The starting design was an antibody Fv that sat across a helix and a neighbouring strand of its target, a DUF2493 domain-containing protein from a marine sediment metagenome. All structures here were modelled rather than measured, so every effect on binding should be read as a prediction.

Target sequence: MKVIIAGSRQIMNYQLVSAVISNTLSKYNIQITEIVSGCAGGVDTLGEQWALEHGVKVEPFPALWDDITVPNALIRTNKFGKQYNARAGFQRNEKMAQYGDVLIAVWDGESRGTRDMIKAAKSKNLAVYVYNTSIGG

Starting heavy and light chains: VH: EVKLQESGAELVKPGASVKLSCKASGYTFTDYLMDWVKQRPGQGLEWIGNIFPGNGGTNYNEKFKNKATLTVDTSSSTAYMQLSSLTSDDSAVYYCARDGPLSYDNTLFGMDFWGQGTSVTVSS VL: DIVMTQSQKFMSTSVGDRVSITCKASQNIFSFFSWYQQKPGKSPKPLIYWSKVRHTGVPDRFTGSRSGTDFTLTISNVQSEDLADYFCEQGLGVSHTFGAGTKLELK

The predicted pose of the binder on its target:
Amino acid sequence: MKVIIAGSRQIMNYQLVSAVISNTLSKYNIQITEIVSGCAGGVDTLGEQWALEHGVKVEPFPALWDDITVPNALIRTNKFGKQYNARAGFQRNEKMAQYGDVLIAVWDGESRGTRDMIKAAKSKNLAVYVYNTSIGG
Amino acid sequence: EVKLQESGAELVKPGASVKLSCKASGYTFTDYLMDWVKQRPGQGLEWIGNIFPGNGGTNYNEKFKNKATLTVDTSSSTAYMQLSSLTSDDSAVYYCARDGPLSYDNTLFGMDFWGQGTSVTVSS
Amino acid sequence: DIVMTQSQKFMSTSVGDRVSITCKASQNIFSFFSWYQQKPGKSPKPLIYWSKVRHTGVPDRFTGSRSGTDFTLTISNVQSEDLADYFCEQGLGVSHTFGAGTKLELK
């Protein structure tokens, strides 16, 4: 199964993220073939680290902030005057939900990017497993 | 209404095997783990193992991996535990319990519904 | 295996008191931790999951907390129906483990 690892950029605790991934895969007997990563900081990066340590392939889905030519782009200008697609992260999440089979999320309960990833995965009827750090601490 | 109905009390001889059942109702059987727990009289709880009816996958406490075998029949929403090579140490109450998946919406963590328990007595 | 230690086997209390039942994990288990209540002749009843979240129908006089590997169940304004055995449980690993239990008694 292709497993999406997503979560809050502020979560830097590898031991926690590794425990959530391994616990979920074992409890539900998920036969992982690859990690699907949004290539953001925090949980995304820690999921890539988990994959490296366990010999699991990483399929990267970076957000294409600089590509303003994609359909339905929301073009904005940053403080340096450069145009970017403000929807790139959400569009990347939709592509990941189309590609993957399972979402494992480590979420602070507040991150909008993680909330969107959860919503996208649910809309594609993926199995979704969430560790909410604001509930669990 | 979630309900876990366990099979009736068992009186068995040493060296025999017994198969306990746990019939689930009131929820989608294949969506939740089913855990099994042992309790000897006046003592604490020991986790035996679990099974995910969605794919039949099992996890066992190392202490019980040569004692217990967990199976499911999804057509009858029933979980089973077979205990083999019974000794007096196996005399206990055995519980089945629903264990929730980790999920953002409406999923409870931990063993949220328990069966009434099945008493197993091993006597010579 | 992850060992869950409830150092107090018995605790004596009176109706109206505030009591705290403790459980210590042998390693970091984050919040993969639950409390259960068991009355004589009954199955265990869930009280707390994720170290501090009350289960549906559990009175708010039951409070769970965590400090590192130390977990506490606090019962404020103890009622006679709260006299029971209390078990902690870790669910981080593939294997779950329970504490030995703490019996709350009237005295």

Residues are numbered sequentially along each chain, without an antibody numbering scheme. At one end of the target helix, heavy-chain Leu33 lay against target Lys27 and Tyr28, with heavy-chain Phe52 also on Tyr28. Heavy-chain Asn55 and Asn59 hydrogen-bonded to the backbone of that same stretch. Light-chain Phe30 covered target Gln15 and Leu16 at the other end, and the CDR-L3 backbone bonded to target Asn23 and Lys27 in between.

CDR-H3 reached across to the strand at target Tyr129 and Val130, and heavy-chain Asp105 formed a salt bridge with target Lys122 on another helix. Light-chain Phe32 and Trp50 met target Tyr131, near the target's C-terminal tail. Each mutant was built on, and compared with, the best design so far, called the incumbent.

## Light-chain V94F

With V94F in CDR-L3, the modelled interface deteriorated. Valine had only grazed target Ser26, whereas phenylalanine packed against it. Nearby, light-chain Gly91 and Leu92 lost their backbone hydrogen bonds to target Lys27 and Asn23. A new bond from light-chain Gly93 to Asn23 and a salt bridge from heavy-chain Asp99 to Lys27 did not make up the difference. A small serine offers a ring little to bury, and accommodating that ring may have displaced the loop.

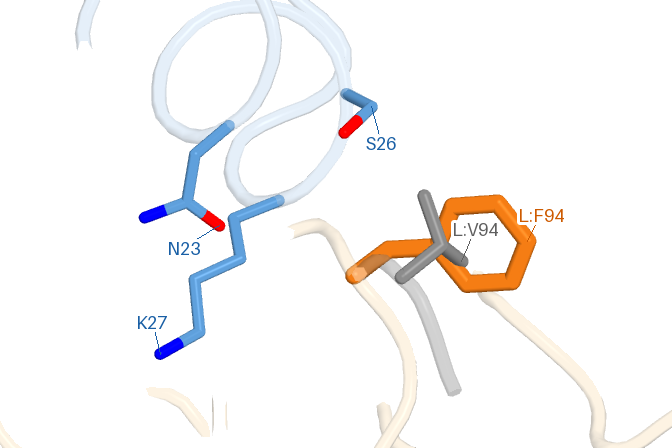
Light-chain V94F beside target Asn23, Ser26 and Lys27, with the old side chain in gray, the new one in orange and target residues in blue. These views use one predicted model apiece and draw its polar contacts as dashes; the text follows the consensus of the predictions, so the two can differ.

## Heavy-chain N55D

The N55D substitution in CDR-H2 made the modelled interface deteriorate sharply. Asparagine had hydrogen-bonded to the backbone of target Tyr28, but aspartate hardly reached that residue. The two are nearly the same shape, yet only the amide can donate a hydrogen bond, so the likely cost was a charge left without a partner. Heavy-chain Asp99 again paired with target Lys27, and light-chain Gly91 again let go of it.

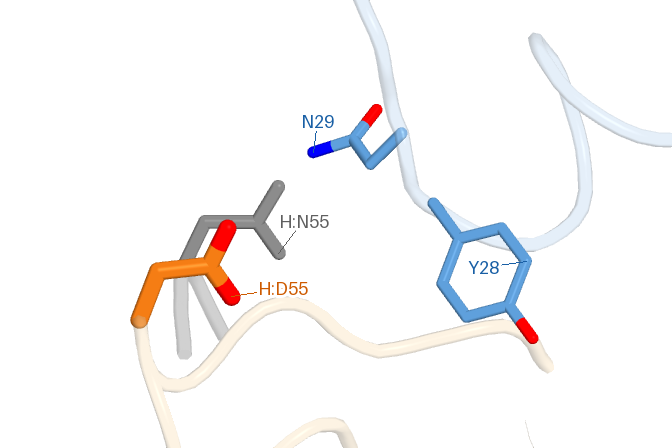
Heavy-chain N55D with target Tyr28 and Asn29.

## Heavy-chain G100P

G100P, in CDR-H3, left the modelled interface essentially unchanged. The glycine backbone had hydrogen-bonded to target Tyr28, which proline merely brushed, and heavy-chain Leu102 came off target Tyr129. Either those contacts were worth little or a stiffer loop offset their loss. The incumbent stayed.

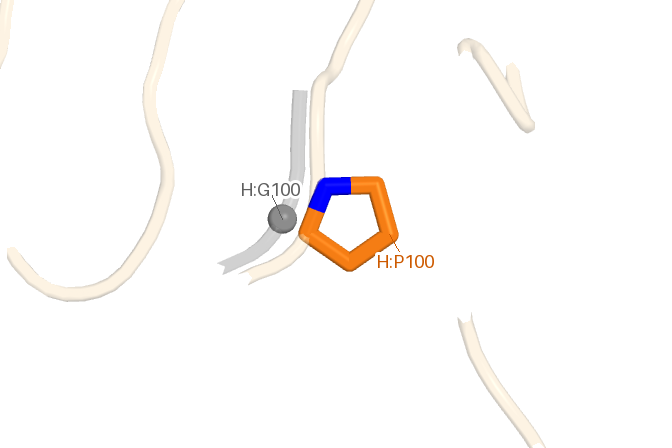
Heavy-chain G100P, with no target residue near enough to be drawn.

## Light-chain F32L

The modelled interface deteriorated when CDR-L1 carried F32L. Both side chains packed against target Tyr131, so the contacts alone did not explain the result. A flat aromatic face may simply fit that tyrosine better than a smaller, branched side chain.

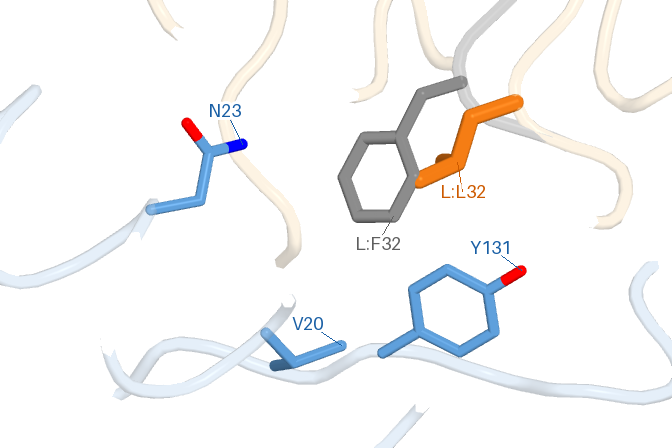
Light-chain F32L among target Val20, Asn23 and Tyr131.

## Heavy-chain L102P

L102P made no appreciable difference to the modelled interface and was not kept. Leucine had rested on target Tyr129, while proline made only glancing contact with target Val128. As with G100P, this CDR-H3 tolerated both a proline and the loss of that packing.

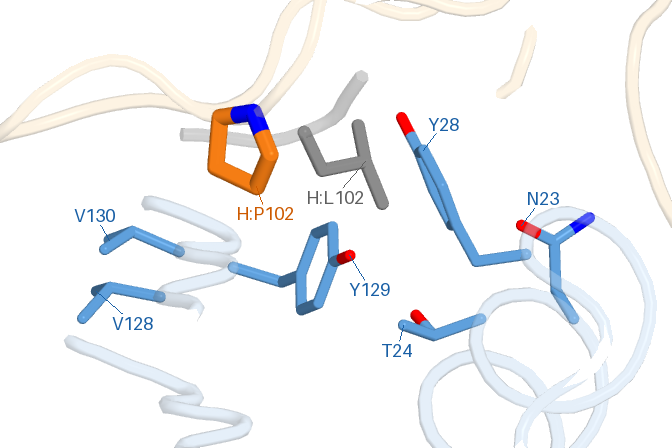
Heavy-chain L102P with target Asn23, Thr24, Tyr28 and Val128 to Val130.

## Light-chain K52N

After K52N in CDR-L2, the modelled interface held steady. Lysine had skimmed target Ser134 and Ile135, and asparagine settled against target Gly136. Neither the charge nor the exact contact seemed to matter at this edge of the site, and lysine remained.

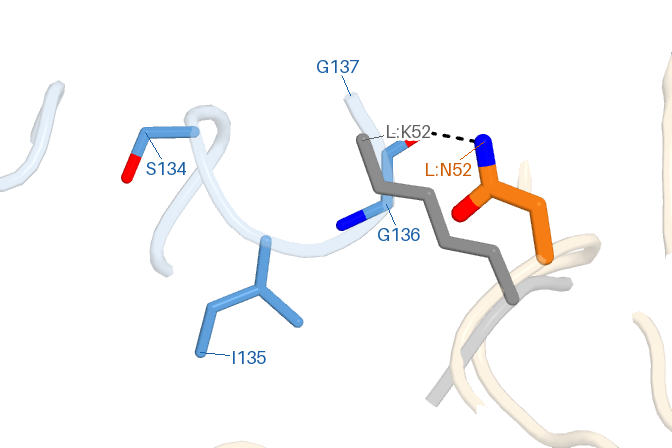
Light-chain K52N beside the target tail from Ser134 to Gly137.

## Heavy-chain P101F

With P101F in CDR-H3, the modelled interface improved, and this mutant became the incumbent. Proline had lightly touched target Tyr28, and phenylalanine made no consistent target contact, so the gains appeared elsewhere in the loop. Heavy-chain Asp105 packed against target Trp107, and heavy-chain Thr107 packed on target Val130 and hydrogen-bonded to its backbone. Heavy-chain Leu102 left target Tyr129. Removing proline's constraint, or adding the ring's bulk, probably let the loop settle differently along the strand.

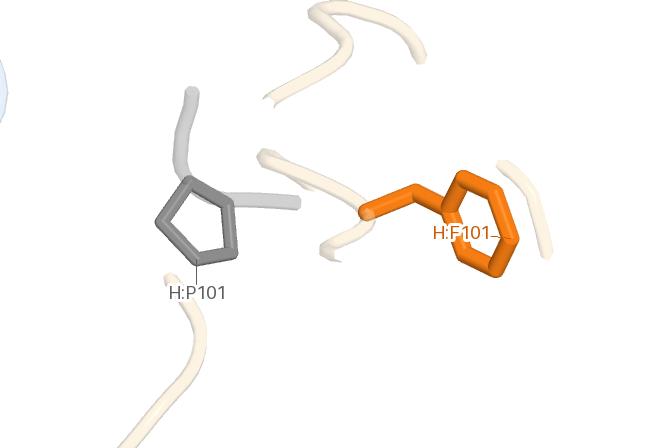
Heavy-chain P101F, with the old binder laid onto the new pose and no target residue close enough to be drawn.

## Light-chain V94L

On the new incumbent, V94L left the modelled interface about where it was, so valine stayed. Leucine packed on target Ser26, where valine had only grazed Ser26 and Lys27. Heavy-chain Leu102 regained target Tyr129 as heavy-chain Thr107 lost its packing on target Val130. Together with V94F, this suggested that reaching Ser26 earned little, although an aliphatic side chain was easier to accommodate than a ring.

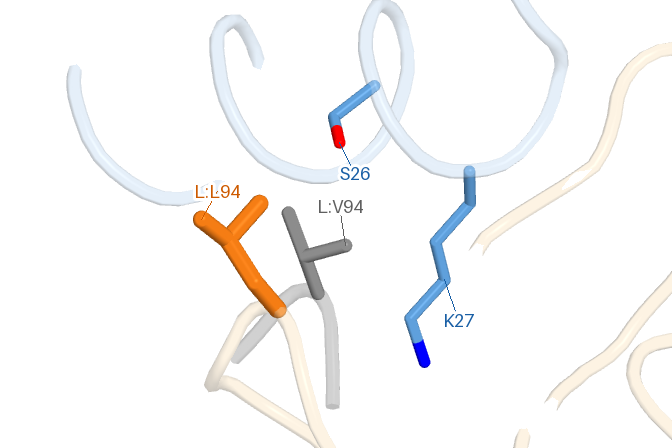
Light-chain V94L next to target Ser26 and Lys27.

## Light-chain F32N

F32N caused the modelled interface to deteriorate. In the incumbent, phenylalanine spanned target Val20, Asn23 and Tyr131, linking helix and strand, whereas asparagine offered only a hydrogen bond to Tyr131. CDR-H3 contacts also shifted: heavy-chain Phe101 engaged target Lys27 and Tyr28 and heavy-chain Leu102 regained target Tyr129, while heavy-chain Asp105 left target Trp107 and heavy-chain Phe109 left Lys27. Since leucine had also fallen short, the position seemed to need an aromatic ring's breadth as well as its hydrophobicity.

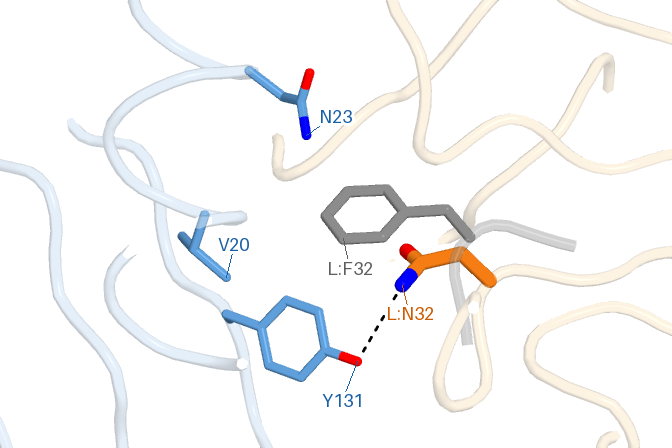
Light-chain F32N with target Val20, Asn23 and Tyr131.

## Heavy-chain L33E

The modelled interface deteriorated severely with L33E in CDR-H1. Leucine had packed against target Lys27 and Tyr28, but the mutant could not be placed on the target with confidence, so no new contacts could be assigned. An acid beside a lysine might look attractive. However, much of a lysine side chain is hydrocarbon, and together with the tyrosine ring it probably presented a surface better suited to leucine.

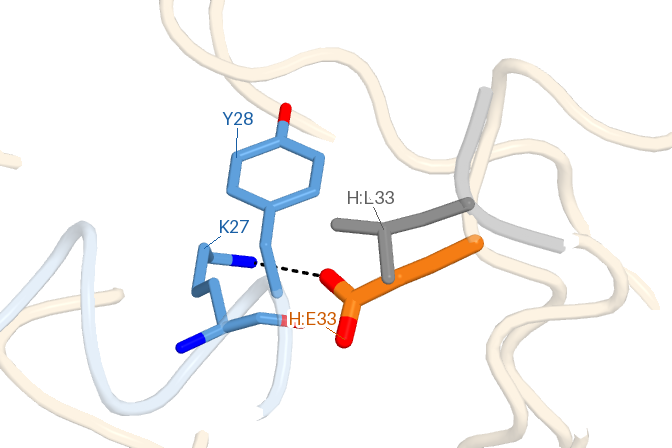
Heavy-chain L33E with target Lys27 and Tyr28.

## Light-chain F30Q

F30Q, in CDR-L1, brought a large deterioration in the modelled interface. Phenylalanine had covered target Gln15, Leu16 and Ala19, and glutamine kept only Leu16. Farther away, heavy-chain Asp105 and Phe109 lost their packing on target Trp107 and Lys27, respectively. A narrow polar side chain was presumably a poor cover for this largely nonpolar patch of helix.

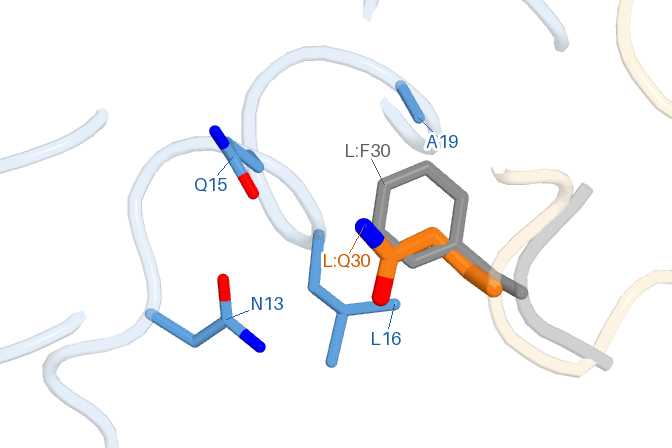
Light-chain F30Q near target Asn13, Gln15, Leu16 and Ala19.

## Heavy-chain T107F

When T107F was introduced into CDR-H3, the modelled interface deteriorated. Threonine had lain along target Tyr129, Val130 and Tyr131, bonding to the Val130 backbone through both its own backbone and its hydroxyl. Phenylalanine gave this up and packed on target Ile135 instead. Heavy-chain Asp105 also left target Trp107, and heavy-chain Phe109 left Tyr131. The ring, bulky and lacking a hydroxyl, was probably unable to sit so close to the strand.

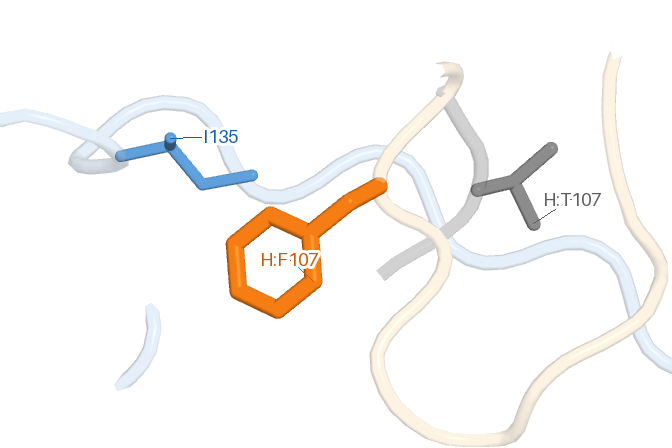
Heavy-chain T107F with target Ile135, the old binder laid onto the new pose.

## Heavy-chain L33D

L33D made the modelled interface deteriorate drastically. As with glutamate, no reliable pose emerged to replace the one in which leucine lay on target Lys27 and Tyr28. Acids of different lengths had now fared alike, which pointed to charge or lost hydrophobic packing as the problem, rather than reach.

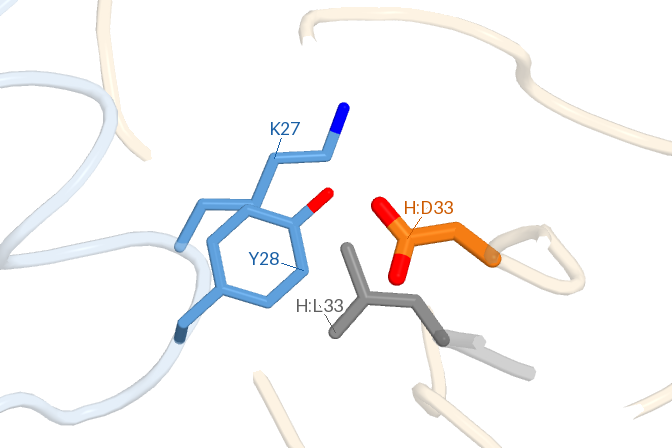
Heavy-chain L33D with target Lys27 and Tyr28.

## Light-chain F30D

With F30D, the modelled interface deteriorated markedly. Like glutamine, aspartate kept target Leu16 but lost Gln15 and Ala19, and heavy-chain Thr107 no longer packed on target Val130. Because the neutral amide had also been costly, the missing ring was a likelier explanation than the charge alone.

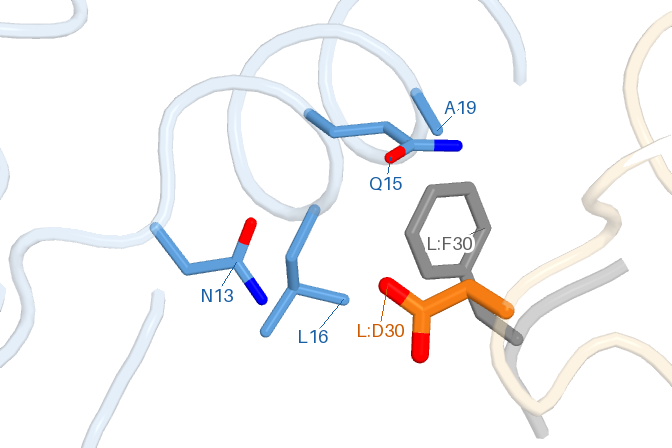
Light-chain F30D near target Asn13, Gln15, Leu16 and Ala19.

## Light-chain L92H

A steep deterioration of the modelled interface followed L92H in CDR-L3. Leucine had hydrogen-bonded through its backbone to target Asn23, whereas histidine only brushed Ala19 and Asn23. Heavy-chain Leu102 regained target Tyr129, but heavy-chain Asp105, Thr107 and Phe109 lost contacts with target Trp107, Val130 and Tyr131, respectively. Histidine has the same backbone groups as leucine, so its side chain probably shifted the loop and, with it, the seating of the Fv.

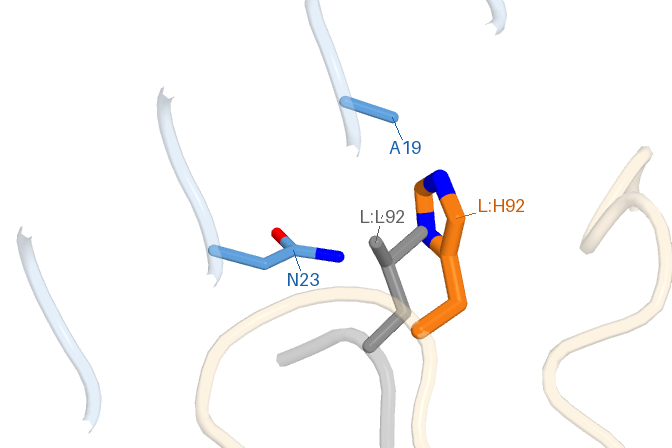
Light-chain L92H beside target Ala19 and Asn23.

## Light-chain S31N

S31N in CDR-L1 improved the modelled interface, and the mutant replaced the incumbent. Serine had touched target Gly136 in the starting design but had no stable contact once P101F was in place. The longer asparagine hydrogen-bonded to target Tyr131 and packed against Gly136, plausibly adding a polar link while leaving the flanking phenylalanines to do the packing.

Heavy-chain Phe101 now lay on target Asn23, Thr24 and Lys27. Heavy-chain Asp105 left target Trp107, and heavy-chain Thr107 lost its packing and side-chain hydrogen bond at target Val130, so those earlier gains were apparently replaceable.

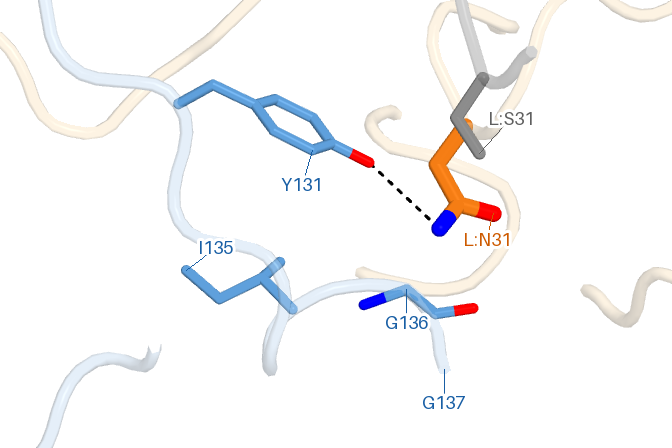
Light-chain S31N with target Tyr131, Ile135, Gly136 and Gly137.

## The final design

The best design carried heavy-chain P101F and light-chain S31N. Its modelled interface was greatly improved over the start and was predicted with confidence.

Final heavy and light chains: VH: EVKLQESGAELVKPGASVKLSCKASGYTFTDYLMDWVKQRPGQGLEWIGNIFPGNGGTNYNEKFKNKATLTVDTSSSTAYMQLSSLTSDDSAVYYCARDGFLSYDNTLFGMDFWGQGTSVTVSS VL: DIVMTQSQKFMSTSVGDRVSITCKASQNIFNFFSWYQQKPGKSPKPLIYWSKVRHTGVPDRFTGSRSGTDFTLTISNVQSEDLADYFCEQGLGVSHTFGAGTKLELK

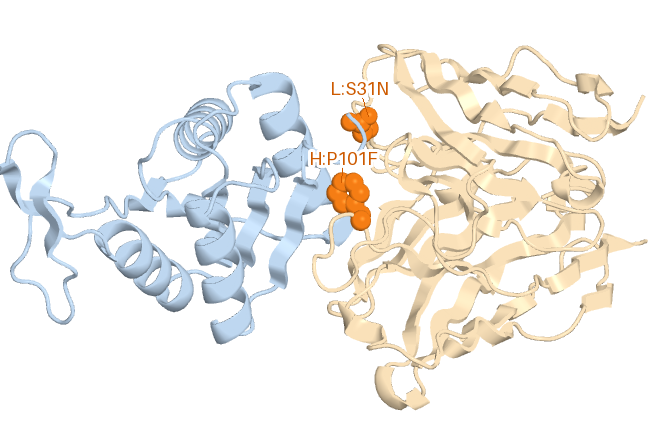
The whole final complex, with the target in pale blue, the binder in pale orange and the side chains that differ from the start as orange spheres.

## What this target wants from a binder

The predictions favoured hydrophobic cover at both ends of the target helix: an aromatic ring at light-chain 30 over target Gln15 and Leu16, and leucine at heavy-chain 33 against target Lys27 and Tyr28. Phenylalanine at heavy-chain 101 ended up along the same helix, and asparagine at heavy-chain 55 bonded to the Tyr28 backbone. Target Tyr131 was best served by an aromatic at light-chain 32 with a hydrogen-bonding amide beside it at 31.

In the final model, heavy-chain Leu102 and Tyr104 paired backbone to backbone with target Val130 and Val128, and heavy-chain Asp105 held its salt bridge to target Lys122. Of these positions, only 102 was varied, and it tolerated proline in the starting design.

The predictions argued against acids at heavy-chain 33 and 55, polar replacements for light-chain Phe30, and smaller side chains in place of light-chain Phe32. They also disfavoured rings at light-chain 92 and 94 and heavy-chain 107, where the loops ran close to the target and leucine, valine and threonine, respectively, fared better.